Side-chain changes in a nanobody against a tRNA-binding domain

The target is the tRNA-binding domain of the phenylalanine–tRNA ligase beta subunit from Mesoplasma florum.

Target sequence: SKLNTKLVIGHIEESDPIEGTKLKKTKTRIGENKYATILSTSRNIEEDKFAIVALPGAKLANGLELENREILGILSEGMFCGFNEIGLPNSVLTEDEQQDVYYIDSIYKNMDEMVGREIS

Starting nanobody, the first baseline: QLQLVESGGGLVQAGGSLRLSCTASGFTAGMGWFRQGPGKEREFVASIDVGSGSTYYADSVKGRFTISRDNAKNTLYLQMNSLKSEDTAVYYCAATEGPYSRNLRNRRSYQYWGKGTRVTVSS

Here is the predicted structure of the unmutated complex.
């Protein structure tokens, strides 16, 4: 099937562990005054980083079709993408790196202004 | 903490069938079966996305093994048919709480593991 991407730049503003689990609950900015709660088990979740966020409705390069998921009473409203989700070859990655969030290099001065931009 | 308990392993003749079970003590978003033969690393066998019901299989077991889940019993199954000597291994149940368990073939997606159940396929 054809890919249908709804990918935006997001800024992870808060990340807190959920006790008794391996999950982290994040507050992630995905636009001007627009936030998503995103739950993740990725090992490299880090506050104050800029990530590629797949929003509900996205069809990712690895064939995943994203929708909201309720986990432990919390609605997760997106997913942080790694290489596989954005269509980069994963053969250059270790098994651990294949599970990592891909963080955008912060070479641009005003990354906050980039938040919410769609990526195609 | 989440616990996983496997059962159903044993000795079976080639061509035979066996069903493995794994009961989880709490919430899971994805579950899978891996196996480890002597001197080898754990390899992927089959997995299921608990939310969507989507299933995934290693090429070596497609058409012979079926993964399924009983929601009421919180129990994962692996029906193994047409068993071969190459299927001899310790089989491990694995689980993740991640809501988008997109790489359910990768052992590193799973944070919880059972102690394993041994399957021996004799000629």
């Amino acid at each position: 099937s054809k890919l249908n991407t709804k990918l935006v730049i997001g800024h992870i503003e808060e990340s807190d562990p959920i006790e008794g689990t391996k999950l982290k609950k994040t507050k992630t900015r995905i636009g001007e005054n627009k936030y998503a709660t995103i739950l993740s088990t990725s090992r490299n979740i880090e506050e104050d980083k800029f990530a590629i966020v797949a929003l509900p409705g996205a069809k990712l390069a690895n064939g995943l079709e994203l929708e909201n998921r309720e986990i432990l009473g919390i609605l997760s409203e997106g997913m942080f993408c790694g290489f596989n989700e954005i269509g980069l070859p994963n053969s250059v990655l270790t098994e651990d790196e294949q599970q990592d969030v891909y963080y955008i290099d912060s070479i641009y001065k005003n990354m906050d202004e980039m938040v919410g931009r769609e990526i195609s | 903490q989440l616990q996983l308990v496997e059962s159903g392993g044993g000795l079976v003749q080639a061509g035979g069938s066996l069903r493995l079970s794994c009961t989880a003590s709490g919430f899971t978003a994805g579950m899978g079966w891996f196996r480890q033969g002597p001197g080898k690393e754990r390899e992927f066998v089959a997995s299921i996305d608990v939310g969507s019901g989507s299933t995934y299989y290693a090429d070596s077991v497609k058409g012979r093994f079926t993964i399924s889940r009983d929601n009421a019993k919180n129990t994962l199954y692996l029906q193994m048919n047409s068993l071969k000597s190459e299927d001899t291994a310790v089989y491990y149940c694995a689980a993740t709480e991640g809501p988008y368990s997109r790489n359910l073939r990768n052992r590193r997606s799973y944070q919880y593991w059972g102690k394993g159940t041994r399957v021996t396929v004799s000629s």

All structures and binding outcomes here are computed, and none has been measured.

The first trial changes the binder's glutamate 97 to tryptophan and arginine 108 to histidine. The variant's predicted affinity is far lower than the baseline's. Glu97 had lain against target Thr21 and Leu23 and hydrogen-bonded to the Lys22 backbone, while Arg108 formed salt bridges with target Glu95 and Asp96. The variant cannot be placed reliably, so added bulk and lost charge pairing are both only possible causes.

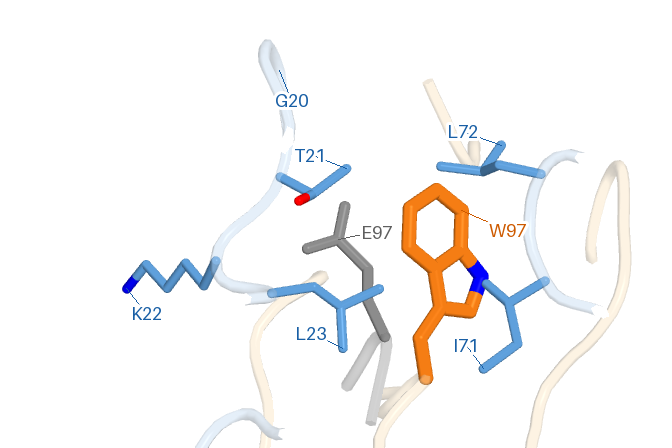
Glutamate 97 to tryptophan, with the old side chain gray, the new one orange, and target residues including Thr21, Lys22 and Leu23 blue. Dashes in these pictures mark polar contacts in a single prediction; the text goes by what most predictions agree on, which may be fewer bonds.

From what the model says, changing glycine 98 to serine and serine 109 to alanine likely enhances binding. Ser98 rests against target Thr41, which glycine only grazed, while Ala109 gives up a hydrogen bond to target Gln99. Binder Arg102, Asn103 and Asn106 gain contacts with target Gln99, Gln98 and Glu95, respectively, suggesting that the loop settles more closely. Both mutations enter the baseline.

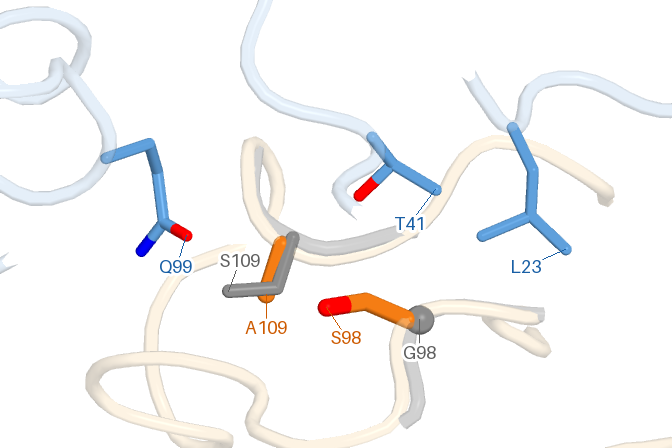
Glycine 98 to serine and serine 109 to alanine, with target Leu23, Thr41 and Gln99.

Think of glutamate 97 to leucine with alanine 109 to glycine as roughly neutral for predicted binding. Leu97 still meets target Thr21 but loses Leu23 and the bond to Lys22, and binder Arg102 lets go of target Gln99. Gly109, like alanine, hardly reaches that glutamine. The charge at position 97 appears dispensable, but neither mutation is kept.

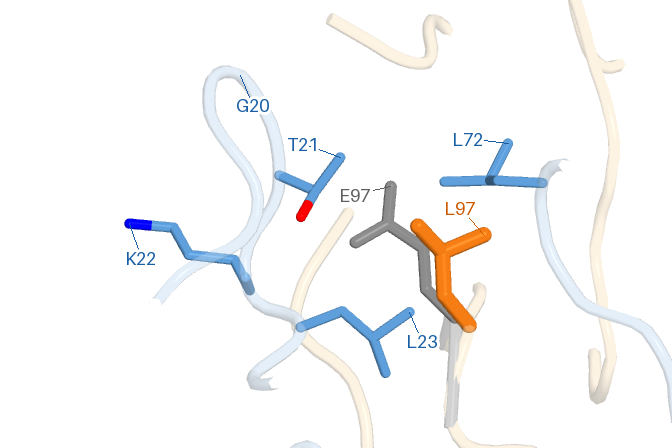
Glutamate 97 to leucine, with target Thr21, Lys22 and Leu23.

After serine 98 to tyrosine and asparagine 103 to glutamine, computed affinity stands below that of the baseline. Tyr98 leaves target Thr41 for Leu23, Ser40 and Ile71, and Gln103 lacks asparagine's hydrogen bond to target Gln98. Binder Pro99 also loses its hold on target Leu39, Arg69 and Ile71, so the large ring may be displacing its neighbour.

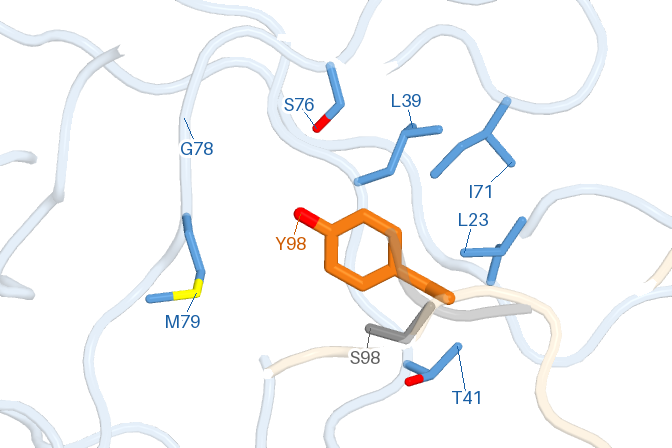
Serine 98 to tyrosine, with target Leu23, Leu39, Thr41 and Ile71.

Alanine 29 to threonine with tyrosine 100 to tryptophan is flagged by the prediction as probably tighter than the baseline. Trp100 gives up tyrosine's contact with target Gly78 and its hydrogen bond to the Glu67 backbone, but spreads across Leu64, Leu66, Glu67, Arg69 and Met79. A broader ring plausibly suits this largely nonpolar patch. Thr29 only brushes target Ile71, though its share cannot be separated. Both mutations are carried forward.

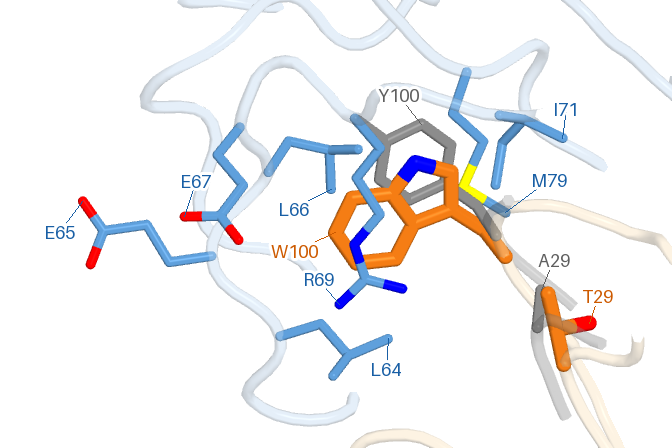
Tyrosine 100 to tryptophan and alanine 29 to threonine, with target Leu64, Leu66, Ile71 and Met79.

The variant with serine 98 to glutamine and proline 99 to methionine has far lower predicted affinity than the baseline. Gln98 adds hydrogen bonds to target Thr41, but Met99 loses proline's contacts with target Leu23 and Leu39 and its backbone bond to Arg69. Proline's compact, rigid ring may shape the loop in a way that extra hydrogen bonds cannot replace.

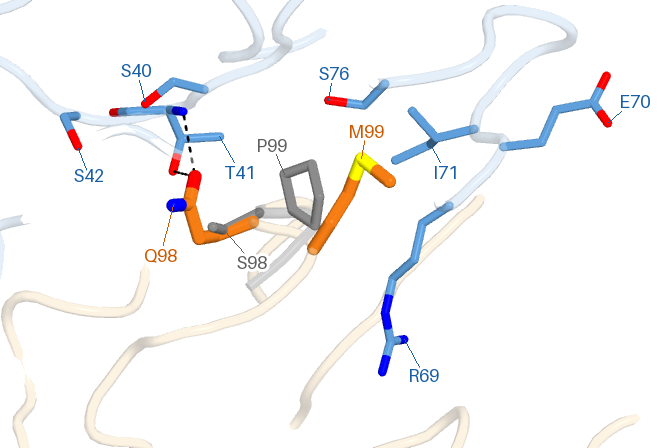
Proline 99 to methionine and serine 98 to glutamine, with target Thr41, Arg69 and Ile71.

According to the model, arginine 102 to isoleucine with asparagine 106 to histidine likely diminishes binding greatly. In the baseline, Arg102 lies along target Met79, pairs with Glu85 and bonds to the backbones of Phe80 and Gln99, while Asn106 bonds to target Glu95 and Gln98. Isoleucine's side chain can supply none of arginine's polar links, although no dependable structure is available to show the cause.

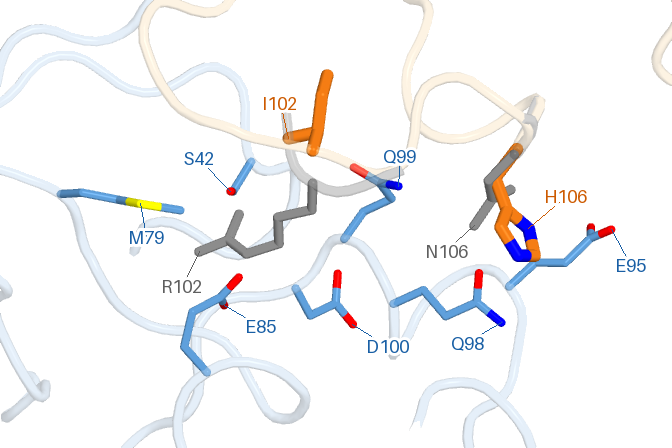
Arginine 102 to isoleucine and asparagine 106 to histidine, laid onto the earlier pose, with target Met79, Glu85 and Glu95.

Proline 99 to tryptophan with arginine 108 to asparagine amounts to a large downgrade in predicted binding. Pro99 had fitted among target Leu23, Leu39 and Ile71, and Arg108 had paired with target Asp96. The variant's placement is uncertain. Crowding at the first site or loss of charge at the second could be responsible.

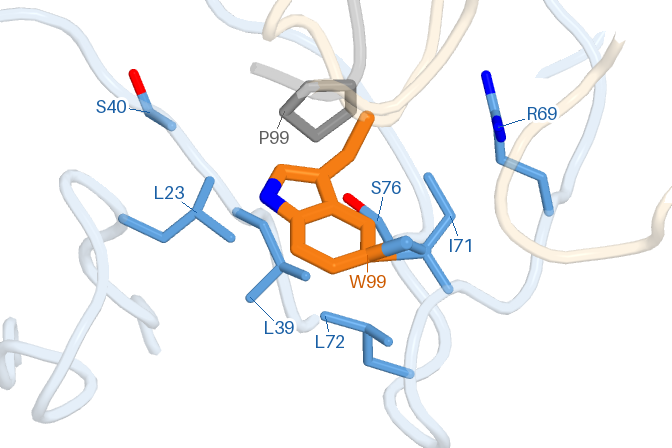
Proline 99 to tryptophan, with target Leu23, Leu39 and Ile71.

After arginine 102 to valine and glutamine 111 to leucine, modelled affinity stands far below the baseline's. No trustworthy complex emerges. Valine cannot replace the salt bridge to target Glu85, and leucine may disturb the contacts Gln111 made with target Lys22 and Thr41.

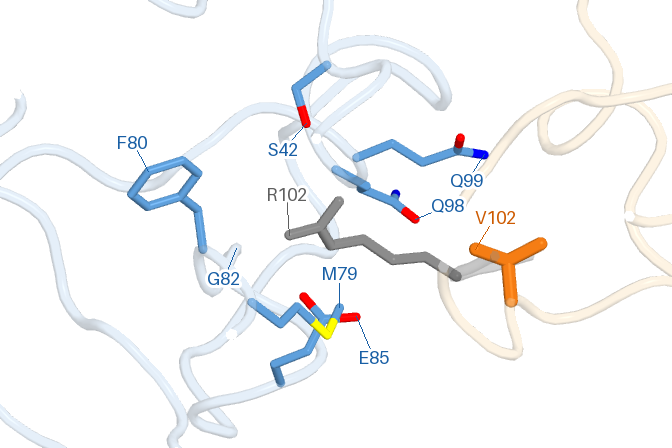
Arginine 102 to valine, with target Met79, Glu85 and Gln99.

The calculation marks arginine 102 to leucine with asparagine 103 to glutamine as probably much looser than the baseline. The arginine's network and Asn103's bond to target Gln98 are both at stake, and the new contacts cannot be resolved. Isoleucine, valine and leucine have fared alike beside different partner mutations, which suggests that nonpolar bulk is insufficient at position 102.

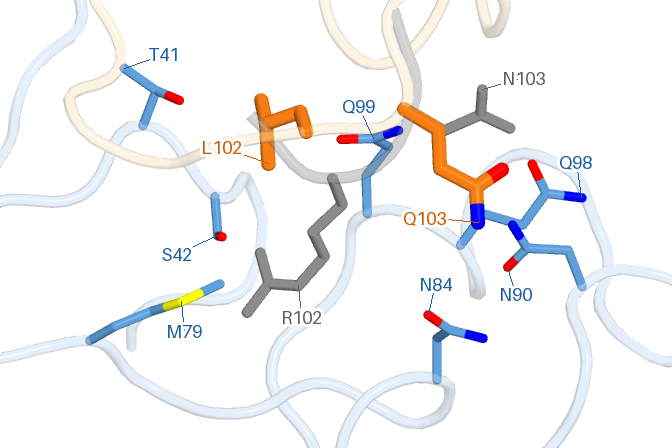
Arginine 102 to leucine and asparagine 103 to glutamine, laid onto the earlier pose, with target Met79, Asn90 and Gln98.

The variant with glutamate 97 to leucine and serine 101 to proline has higher predicted affinity than the baseline. Leu97 retains only target Leu23 of glutamate's partners, and Pro101 skims target Arg69, where serine had no lasting contact. Binder Gln1 and Asn103 gain target Gly20 and Asn90, respectively, while some other contacts lapse. The contacts alone do not explain the gain. Since Leu97 appeared earlier in a neutral pair, stiffening of the loop by proline is a reasonable guess. Both mutations join the baseline.

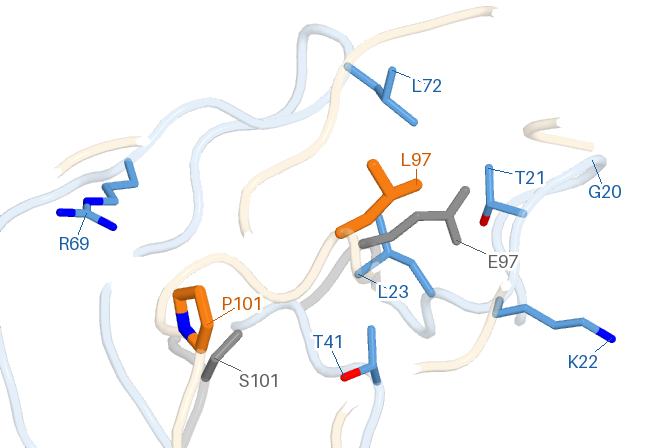
Glutamate 97 to leucine and serine 101 to proline, with target Thr21, Leu23 and Arg69.

By the model's account, tryptophan 100 to methionine with arginine 107 to asparagine likely diminishes binding. Met100 keeps target Leu64, Leu66 and Met79 but no longer covers Glu67 and Arg69. Asn107 scarcely reaches target Glu95, with which arginine formed a salt bridge. Either loss could matter.

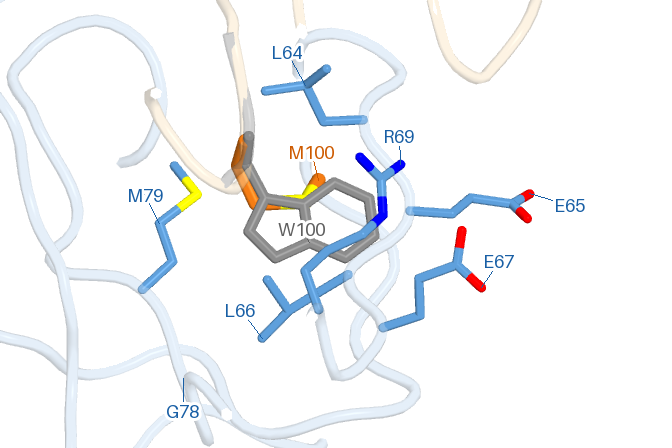
Tryptophan 100 to methionine, with target Leu64, Leu66, Arg69 and Met79.

Consider proline 99 to isoleucine with asparagine 106 to lysine a severe downgrade in expected binding. Pro99 had nestled against target Leu39, Ile71 and Ser76, and Asn106 had bonded to target Glu95 and Gln98. The variant has no well-defined position, but the outcome fits the idea that proline supplies shape as well as nonpolar surface.

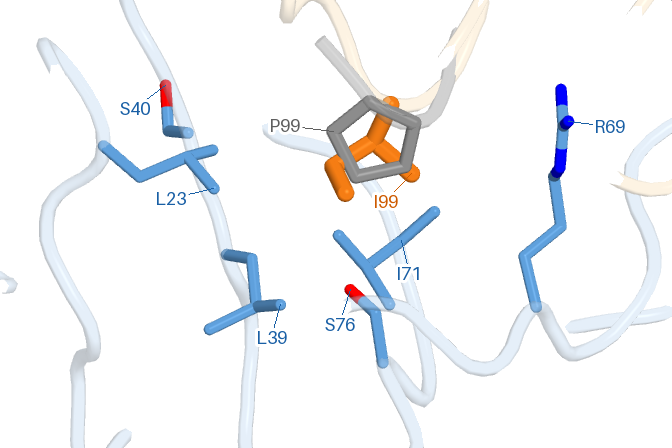
Proline 99 to isoleucine, with target Leu39, Ile71 and Ser76.

After proline 101 to tryptophan and asparagine 106 to tyrosine, predicted affinity stands far below that of the baseline. Pro101 made little contact, whereas Asn106 bonded to target Gln98 and the Glu95 backbone. Large rings may distort the loop or break those bonds, but the modelled complex is too uncertain to tell.

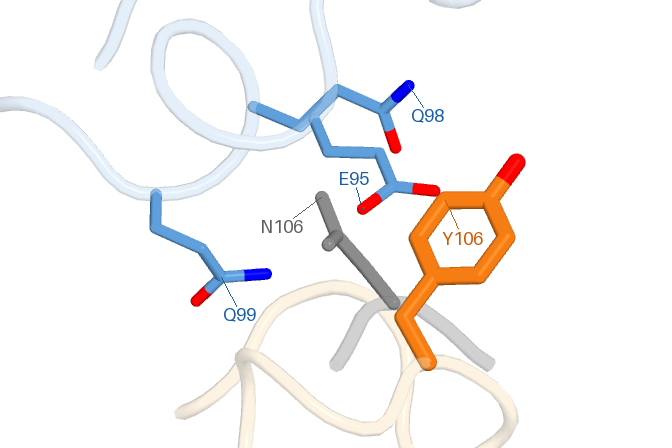
Asparagine 106 to tyrosine, with target Glu95, Gln98 and Gln99.

Tryptophan 100 to tyrosine with arginine 102 to proline registers in the model as probably far looser than the baseline. Tyr100 covers the same target residues as tryptophan and adds hydrogen bonds to the target backbone. Pro102 merely rests on target Gln99, without arginine's links to Met79, Glu85 and Gln98. Since earlier baselines accommodated tyrosine, the change at position 102 is the likelier main cause.

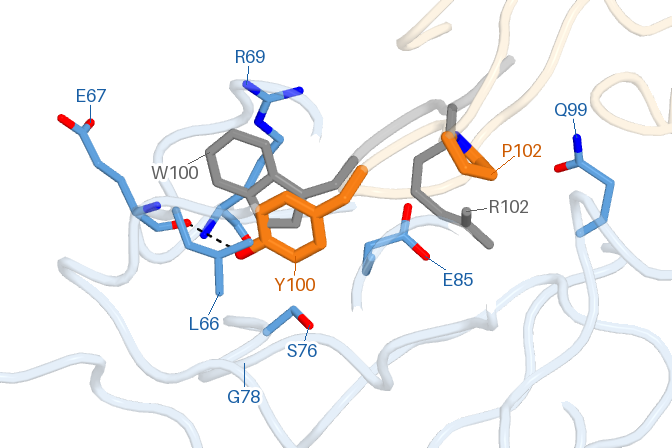
Tryptophan 100 to tyrosine and arginine 102 to proline, with target Glu67, Arg69, Glu85 and Gln99.

The variant with serine 98 to tyrosine and alanine 109 to threonine has much lower computed affinity than the baseline. Tyr98 keeps target Thr41 and adds Ser40, and Thr109 bonds to target Gln99, which alanine hardly met. Binder Arg102 and Asn103 lose their bonds to target Gln99 and Asn90, respectively, while gaining others. Threonine may compete with Arg102 for that glutamine, or tyrosine may shift the loop.

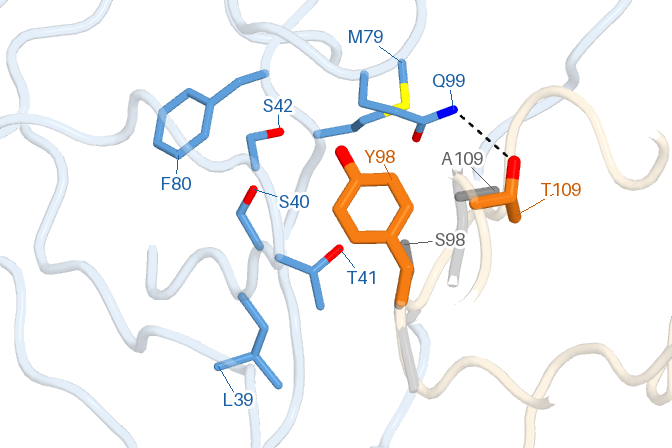
Serine 98 to tyrosine and alanine 109 to threonine, with target Ser40, Thr41 and Gln99.

The best design overall carries Thr29, Leu97, Ser98, Trp100, Pro101 and Ala109. It is predicted to bind far better than the start, and its interface is modelled with confidence.

Final sequence: QLQLVESGGGLVQAGGSLRLSCTASGFTTGMGWFRQGPGKEREFVASIDVGSGSTYYADSVKGRFTISRDNAKNTLYLQMNSLKSEDTAVYYCAATLSPWPRNLRNRRAYQYWGKGTRVTVSS

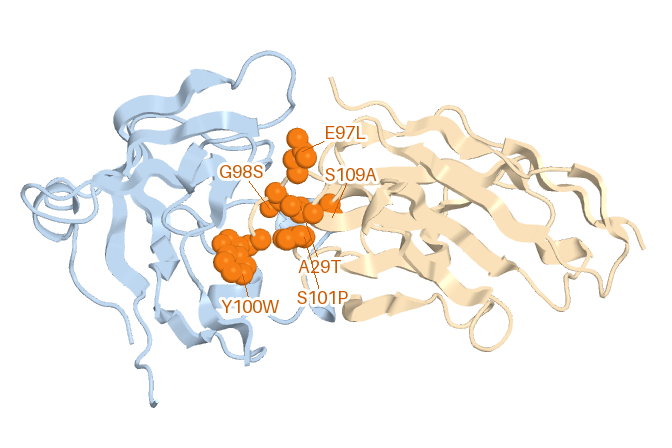
The whole final complex, with the target pale blue, the binder pale orange and side chains that differ from the start as orange spheres.

The predictions favor an interface carried by binder residues 97 to 112. The target's nonpolar surface is best served by proline at 99, against Leu39 and Ile71, and a broad aromatic ring at 100, across Leu64, Leu66 and Met79. Its acidic Glu85, Glu95 and Asp96 call for arginines at 102, 107 and 108, with the strongest evidence at 102. Asparagines at 103 and 106 supply hydrogen bonds around target Gln98. Small side chains are favored at 98 and 109, as is proline at 101 together with leucine at 97.

The predictions disfavor replacing the binder's Pro99 or Arg102, removing the other interface arginines, and placing large rings at 97, 98, 101 or 106. Because mutations were tried in pairs, each single-position preference remains an inference.